Biochemist: The target is SAT2 from Bugula neritina: MADEFTVRKAVRADCKDIWEMFLQLQAMSDVTPEQVKFSKEALQRDGFDCSPPLFHCFVAEFRGVAIGYALYSYQYSAYEGGLEMRVSNLFVKEVYRCKGVGKLLFEALIEKAKQQKTVGIEWMVLNWNRTAIKFYENFGAQDLTITEKVHAFRISLSE

The starting design is an 88-residue minibinder: SRFAELPPDVQAELREAVETIIDVADATPAEPGLDENSPEGRRRAALAHAAHKTIKDYLLKYAEDEARQDAVADLLEENGGDDVLPLQ

Here is the predicted structure of the unmutated complex.
């Protein structure tokens, strides 16, 4: 069964499926649709119609059906001395969980990050999601909340 | 594992949720005609969703309890649950 799961770069035609999966992901975080600032139009525009794109996506596929996705972008780290990949989303449809699809998506991200000669990959995990934290620790990731002891800040500038 | 230290009714509830997730994933076929929009596909999706919610609600309830968090993570790892709950 793992031989039948594949990961590929998303194309614009995938936006309907990615958007639907994004909504499923957001529902798990108890965020109402009205609180979500992202839109299907923004997904199409910012990921596929812009040059250069503001973010990139992989899609996990099973027999031509999208069953998961990863959304990532790049940022510069002066501390690490180079370009870093930032992963914003990684999601697998609930009926395809526990089949290694999440691992395939994450491995594709690592391969892409190496290909782009980044100095690292960063992402965030909600603190209640201990399962995901352990998954990433088993990949050898460092939990920066623990090791770096830094605060994360944000000022909202959108209306 | 720390899972065995949980109350027996909690153990049973969490085991049932994990078993449901795995059973649904095993039953979800590669066939194009049996999709998530069929009556059977919708039933499987609802079962999986409820099972995931059971695990999520437990983890949220005990967000500050490392022992309970670790117990659930151990259960999921024992059952191949490397992607049971998605990133973000």
């Amino acid at each position: 069964m793992a031989d039948e799961f594949t990961v590929r770069k998303a194309v614009r035609a995938d936006c309907k499926d990615i958007w639907e999966m994004f909504l499923q992901l957001q529902a798990m975080s108890d965020v109402t649709p009205e609180q979500v600032k992202f839109s299907k139009e923004a997904l199409q525009r910012d990921g596929f119609d812009c040059s250069p794109p503001l973010f990139h996506c992989f899609v996990a596929e099973f027999r031509g059906v999208a069953i998961g996705y990863a959304l990532y972008s790049y940022q510069y780290s002066a501390y690490e001395g180079g370009l870093e990949m930032r992963v914003s989303n990684l999601f697998v449809k609930e009926v395809y969980r526990c089949k290694g699809v999440g691992k395939l998506l994450f491995e594709a991200l690592i391969e892409k990050a190496k290909q782009q000669k980044t100095v690292g990959i960063e992402w965030m995990v909600l603190n209640w999601n201990r399962t995901a934290i352990k998954f990433y620790e088993n990949f050898g990731a460092q939990d920066l909340t623990i090791t770096e002891k830094v605060h994360a800040f944000r000022i909202s500038l959108s209306e | 594992s720390r899972f065995a230290e949980l109350p027996p009714d909690v153990q049973a509830e969490l085991r049932e949720a994990v078993e449901t997730i795995i059973d649904v994933a095993d039953a979800t076929p590669a066939e194009p005609g049996l999709d998530e929009n069929s009556p059977e596909g919708r039933r499987r999706a609802a079962l999986a969703h409820a099972a995931h919610k059971t695990i999520k609600d437990y983890l949220l309830k005990y967000a500050e309890d490392e022992a309970r968090q670790d117990a659930v993570a151990d259960l999921l790892e024992e059952n191949g649950g490397d992607d049971v709950l998605p990133l973000q």

Where does it sit?

Structural biologist: Its first helix lies against the target loop carrying V95, Y96 and K99. Its second runs from target E94 and R97 to D30 and W128, and its third meets the target helix bearing R130 and K134. Its tail reaches toward target L90 and Y136. These structures and all binding changes are computed predictions, not laboratory measurements.

Biochemist: Each trial alters the working design, the best binder so far. True or false: L60->K would boost predicted affinity.

Structural biologist: False; predicted affinity stays level. In helix 2, lysine keeps leucine's contact with target W128 and adds a salt bridge to target D30. The cost of taking water away from those charges may cancel the benefit. The starting design stays.

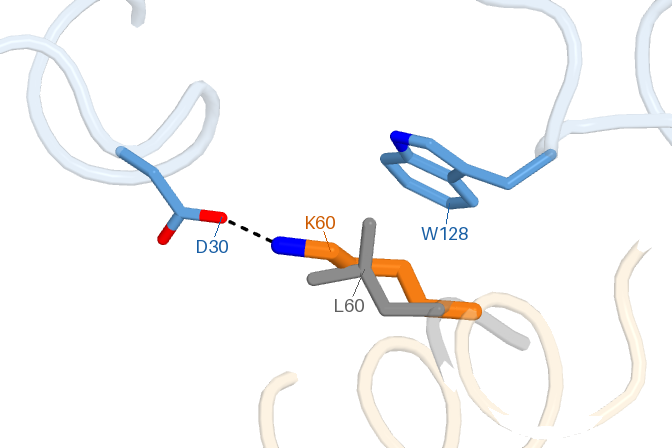
L60->K beside target D30 and W128, with the old side chain gray, the new one orange and target residues blue. Only one of the repeated predictions is pictured each time, with dashes for its possible hydrogen bonds; the text counts only contacts that most of the models share.

Biochemist: Is it true that Q69->L with D82->G would leave modelled binding unaffected?

Structural biologist: Yes, it is essentially unaffected in the model, and neither is kept. Leucine in helix 3 rests against target R130, as glutamine does. Glycine in the tail gives up most of aspartate's contact with target F135, at no evident net cost.

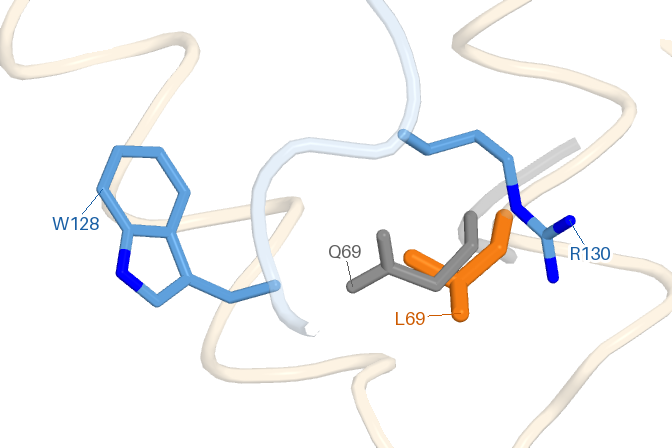
Q69->L with target W128 and R130.

Biochemist: Say whether H52->Q with L60->K raises predicted binding.

Structural biologist: It doesn't; predicted binding is flat, so the pair is set aside. Glutamine in helix 2 preserves histidine's contacts with target E94 and R97 and adds a hydrogen bond to the E94 backbone. Binder K60 again pairs with target D30. Extra polar contacts may simply replace bonds to water.

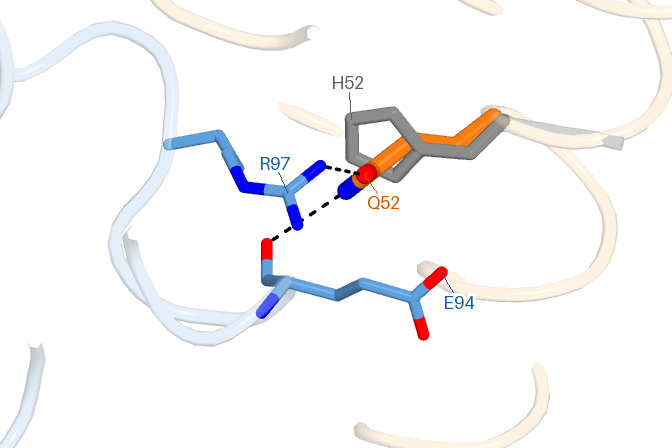
H52->Q with target E94 and R97.

Biochemist: Judge the D26->I variant: does computed binding drop?

Structural biologist: Yes, computed binding drops. Binder D26, in helix 1, forms a salt bridge with target K99, whereas isoleucine has no charge and only grazes that lysine. Losing the charge pair is the likely cause, and D26 stays.

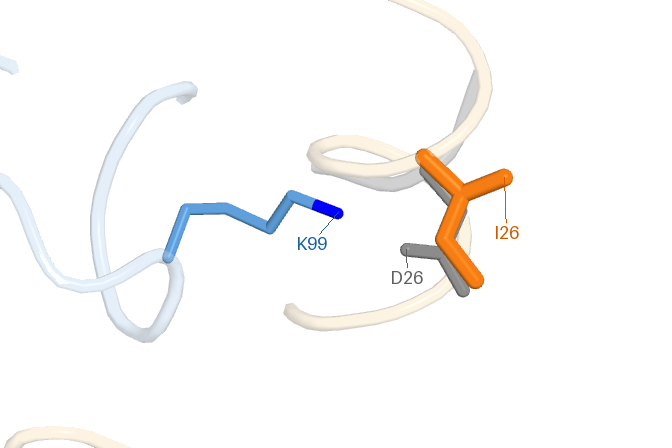
D26->I with target K99.

Biochemist: If the binder carried K56->R, L60->K and L87->F, would its predicted binding get stronger?

Structural biologist: Yes, it is predicted to get stronger, and all three enter the working design. Binder R56 still touches target M28 and W128, while binder K60 takes over the salt bridge to target D30 and the hydrogen bond to the M28 backbone. In the tail, F87 keeps leucine's backbone pairing with target L90 and its place against target W123 and Y136, suitable neighbours for an aromatic ring. L60->K alone is neutral, so the gain seems to need at least one of the other substitutions.

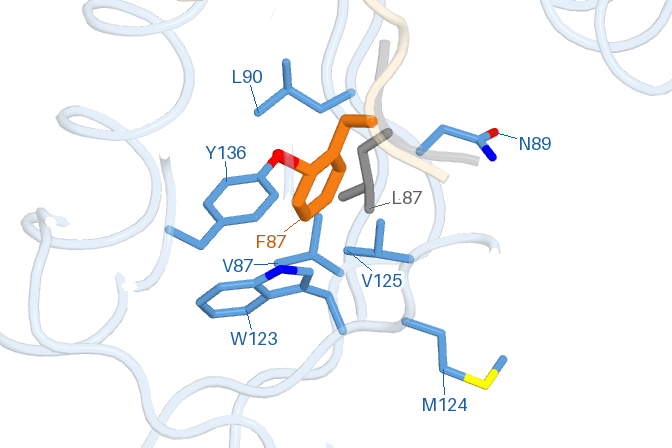
L87->F among target V87, N89, L90, W123 and Y136.

Biochemist: Does L85->F with F87->P do anything to modelled binding at all?

Structural biologist: Not really, it's predicted to be neutral, and neither is adopted. Binder position 85 only skims the target with either side chain. Proline at 87 has no backbone NH to donate, and loses both the pairing with target L90 and the aromatic contacts. The contacts don't explain why that costs so little.

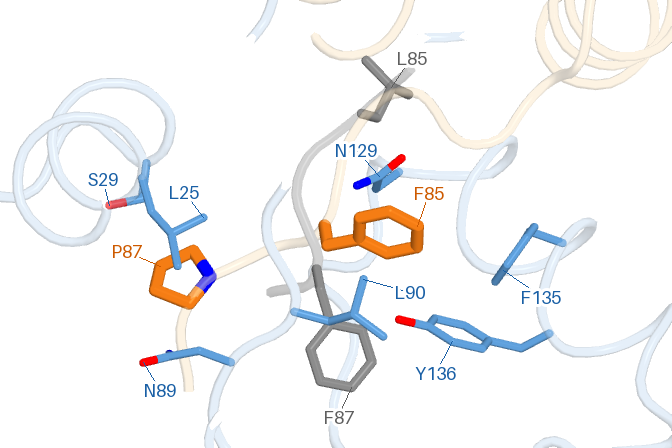
F87->P and L85->F, with the old binder laid onto the new pose, near target L25, N89, L90, N129 and Y136.

Biochemist: True or false: A25->S with P86->L would boost computed affinity.

Structural biologist: True, computed affinity goes up, and both are carried forward. Serine in helix 1 stays against target K99, exchanging alanine's backbone hydrogen bond for one to the backbone of target R97. In the tail, a loosely placed proline gives way to a leucine nestled among target L90, G102, F135 and Y136. The new hydrogen bond or the added hydrophobic burial could be responsible; this trial cannot separate them.

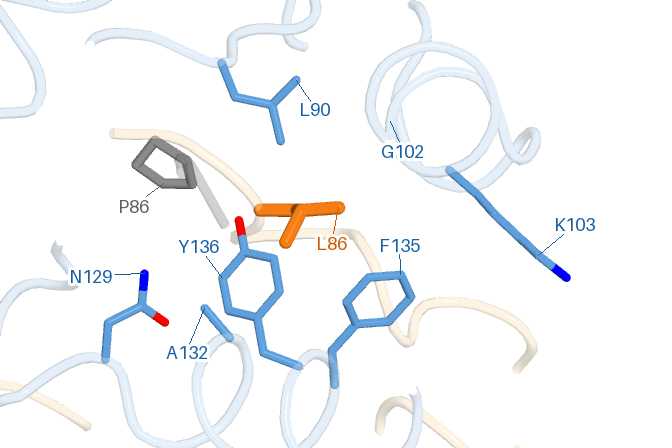
P86->L among target L90, G102, F135 and Y136.

Biochemist: Is it true that D83->N would leave predicted binding unaffected?

Structural biologist: No, binding is predicted to drop, so D83 remains. This tail aspartate hydrogen-bonds to the backbone of target C98. Asparagine loses that bond and merely brushes target R97, T131 and A132. The side chains are similar in size, which suggests that this loop prefers a charged carboxylate, a good acceptor for backbone NH groups.

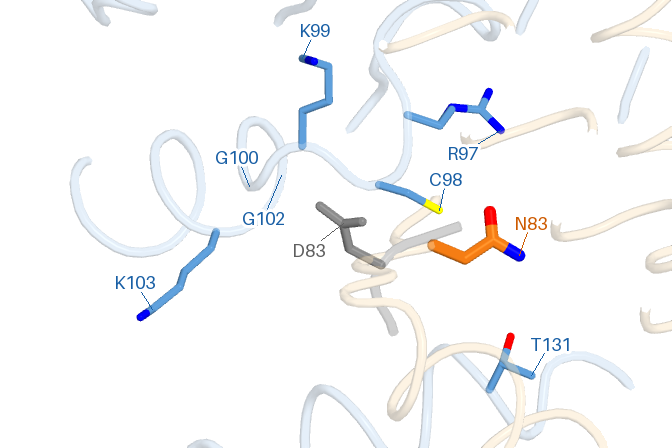
D83->N near target R97, C98, K99, G102 and T131.

Biochemist: Say whether Q69->F raises modelled binding.

Structural biologist: It doesn't; it lowers modelled binding sharply and is discarded. Binder Q69 hydrogen-bonds to the backbone of target R130. Phenylalanine lies against target R130 and T131 but cannot make that bond. The binder also shifts, and its L59 and K60 lose target W128. Since leucine is tolerated here in an earlier pair, the ring's bulk may matter more than the lost polarity.

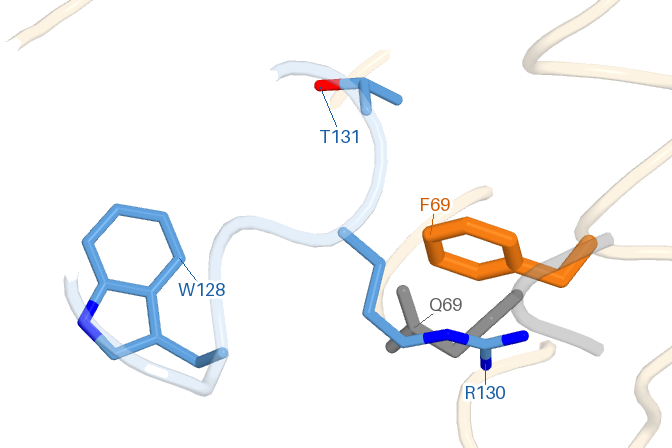
Q69->F with target W128, R130 and T131.

Biochemist: Judge the variant with A73->L and Q88->V: does predicted binding drop?

Structural biologist: No, it holds steady in the prediction, and the working design is unchanged. Leucine in helix 3 keeps target K134 and reaches target T131, but binder L76 loses T131, perhaps an even trade. At the tail's end, Q88 now makes the backbone pairing with target L90. Valine preserves it, along with contacts to target N89 and W123, while shedding glutamine's other hydrogen bonds.

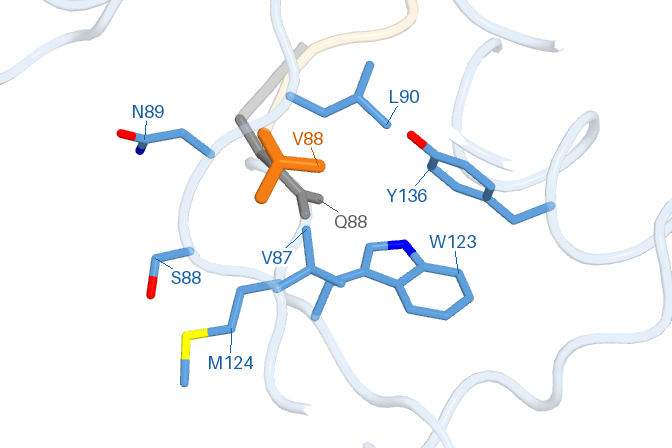
Q88->V among target V87, N89, L90 and W123.

Biochemist: If the binder carried I22->V, E36->Q and R44->E, would its computed binding get stronger?

Structural biologist: No, it is expected to weaken instead, and none is kept. Valine retains isoleucine's contact with target C98. Binder E36 sits loosely by target K93, while Q36 drifts toward target V95 and Y96. Binder R44 grazes target V95, and E44 has no lasting partner. Altered charge may contribute, but such faint contacts don't identify a cause.

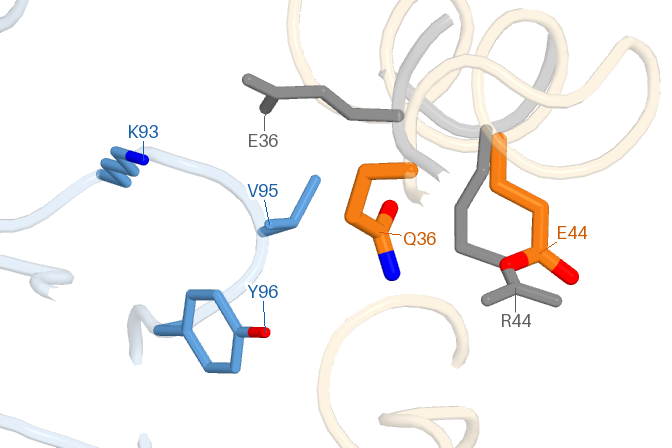
E36->Q and R44->E with target K93, V95 and Y96.

Biochemist: Does Q88->M do anything to predicted binding at all?

Structural biologist: Not really, it's neutral in the model, so Q88 stays. Methionine keeps the backbone pairing with target L90 and exchanges glutamine's other hydrogen bonds for nonpolar contact with target V87 and Y136. As with valine, side-chain identity seems to matter little here.

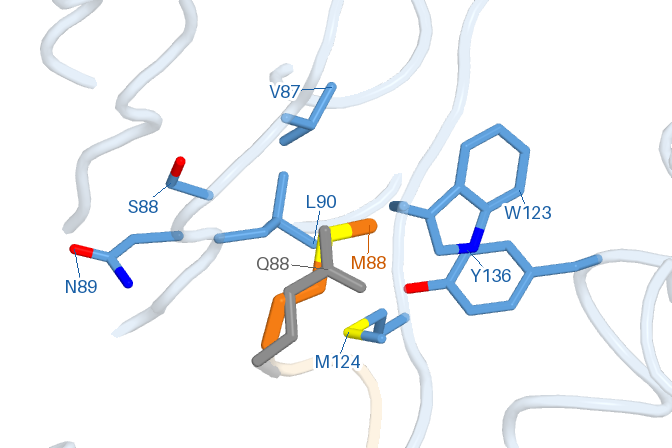
Q88->M among target V87, N89, L90, W123 and Y136.

Biochemist: True or false: P29->V would boost modelled affinity.

Structural biologist: True, modelled affinity goes up by a large margin, and V29 joins the working design. Proline in helix 1 touches only target F62, whereas valine fits among target F5, F62, Y96 and K99. Its branched hydrocarbon probably fills this aromatic patch better, and removing proline may also relax the helix.

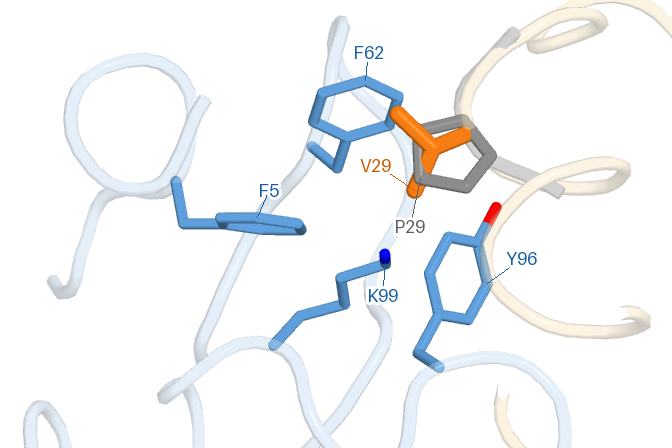
P29->V among target F5, F62, Y96 and K99.

Biochemist: Is it true that L85->F alone would leave computed binding unaffected?

Structural biologist: Yes, computed binding is essentially unaffected, and L85 stays. Leucine hardly reaches target A132, while F85 hydrogen-bonds to target N129 through its own backbone. The larger ring finds no snug site, which may be why it adds nothing.

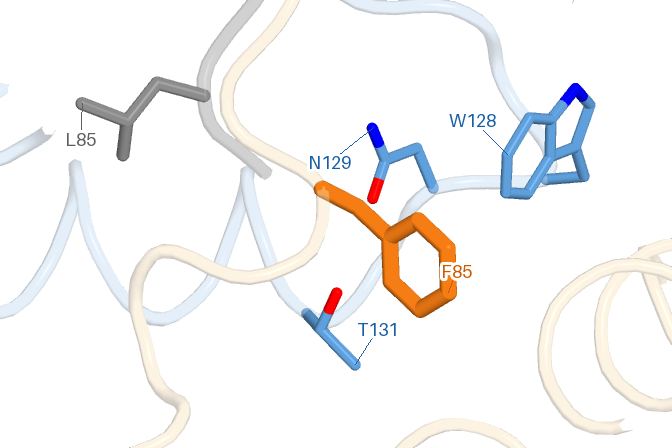
L85->F, with the old binder laid onto the new pose, near target W128, N129 and T131.

Biochemist: Say whether L86->P with F87->L raises predicted binding.

Structural biologist: It doesn't; predicted binding is flat, and this return to the starting residues is not adopted. The positions roughly swap partners. Binder L86 meets target L90 and Y136, and binder F87 meets target L25 and M28. Afterwards, proline covers L25 and M28, while the new leucine takes target L90 and W123. The tail seems able to rearrange and cover both hydrophobic patches either way.

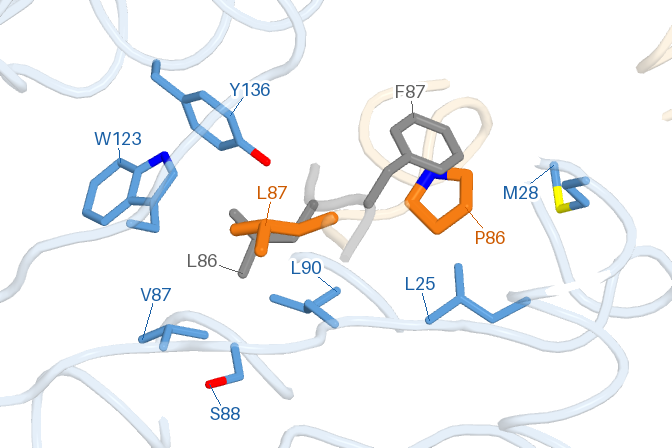
F87->L and L86->P among target L25, M28, L90, W123 and Y136.

Biochemist: Judge the variant with K60->R and F87->P: does modelled binding drop?

Structural biologist: Yes, modelled binding drops, so both are left out. Arginine keeps lysine's contacts with target D30 and W128 and adds a hydrogen bond to the backbone of target M28. Proline keeps target L25 but loses M28, and neighbouring binder L86 loses target Y136. A loosened tail is plausible, but F87->P is tolerated in an earlier pair, so neither substitution can take the blame alone.

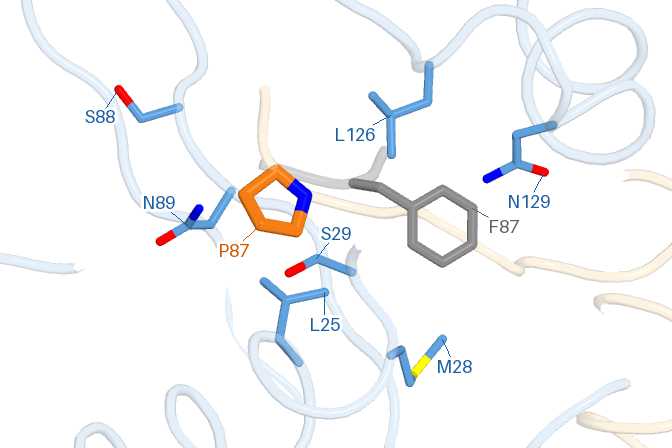
F87->P near target L25, M28, S88 and N89.

Biochemist: If the binder carried V24->W, V29->L and N79->W, would its predicted binding get stronger?

Structural biologist: No, it is predicted to weaken greatly, and none is retained. Binder V24 sits against target V95, which the much larger tryptophan scarcely touches. Binder L29 has the same partners as valine, though perhaps a poorer fit. In helix 3, N79 grazes target C98, while W79 finds no stable contact. Excess bulk in helix 1 is a reasonable guess, but no substitution is isolated.

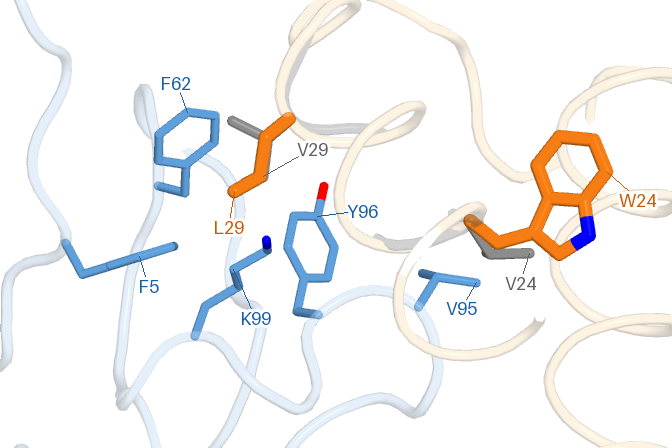
V29->L and V24->W with target F5, F62, V95, Y96 and K99.

Biochemist: Which design comes out best overall?

Structural biologist: The one carrying A25->S, P29->V, K56->R, L60->K, P86->L and L87->F. It is predicted to bind far better than the start, with a confidently modelled interface. Its sequence is: SRFAELPPDVQAELREAVETIIDVSDATVAEPGLDENSPEGRRRAALAHAAHKTIRDYLKKYAEDEARQDAVADLLEENGGDDVLLFQ

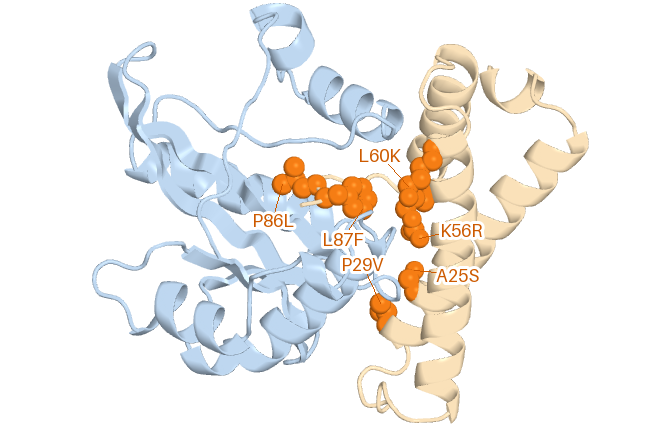
The whole final complex, with the target pale blue, the binder pale orange and side chains that differ from the start as orange spheres.

Biochemist: What does this target want from a binder?

Structural biologist: The predictions most clearly favor valine, a compact hydrophobic residue, at binder position 29, against target F5, F62 and Y96. They also favor aspartates at binder 26, facing target K99, and binder 83, facing the backbone of target C98. Binder Q69 supplies hydrogen bonds to the backbone around target R130.

Other preferences come from grouped substitutions and are less certain. These are a small polar side chain at binder 25, long positive ones at binder 56 and 60 near target W128 and D30, and hydrophobic ones at binder 86 and 87 covering target L25, M28, L90 and Y136. Binder positions 85 and 88 tolerate the changes tried.

The predictions argue against removing the charge at binder 26 or 83, placing an aromatic ring at 69, or enlarging 24, 29 and 79 together. Proline at 87 is risky, and an added salt bridge or hydrogen bond does not by itself promise better predicted binding.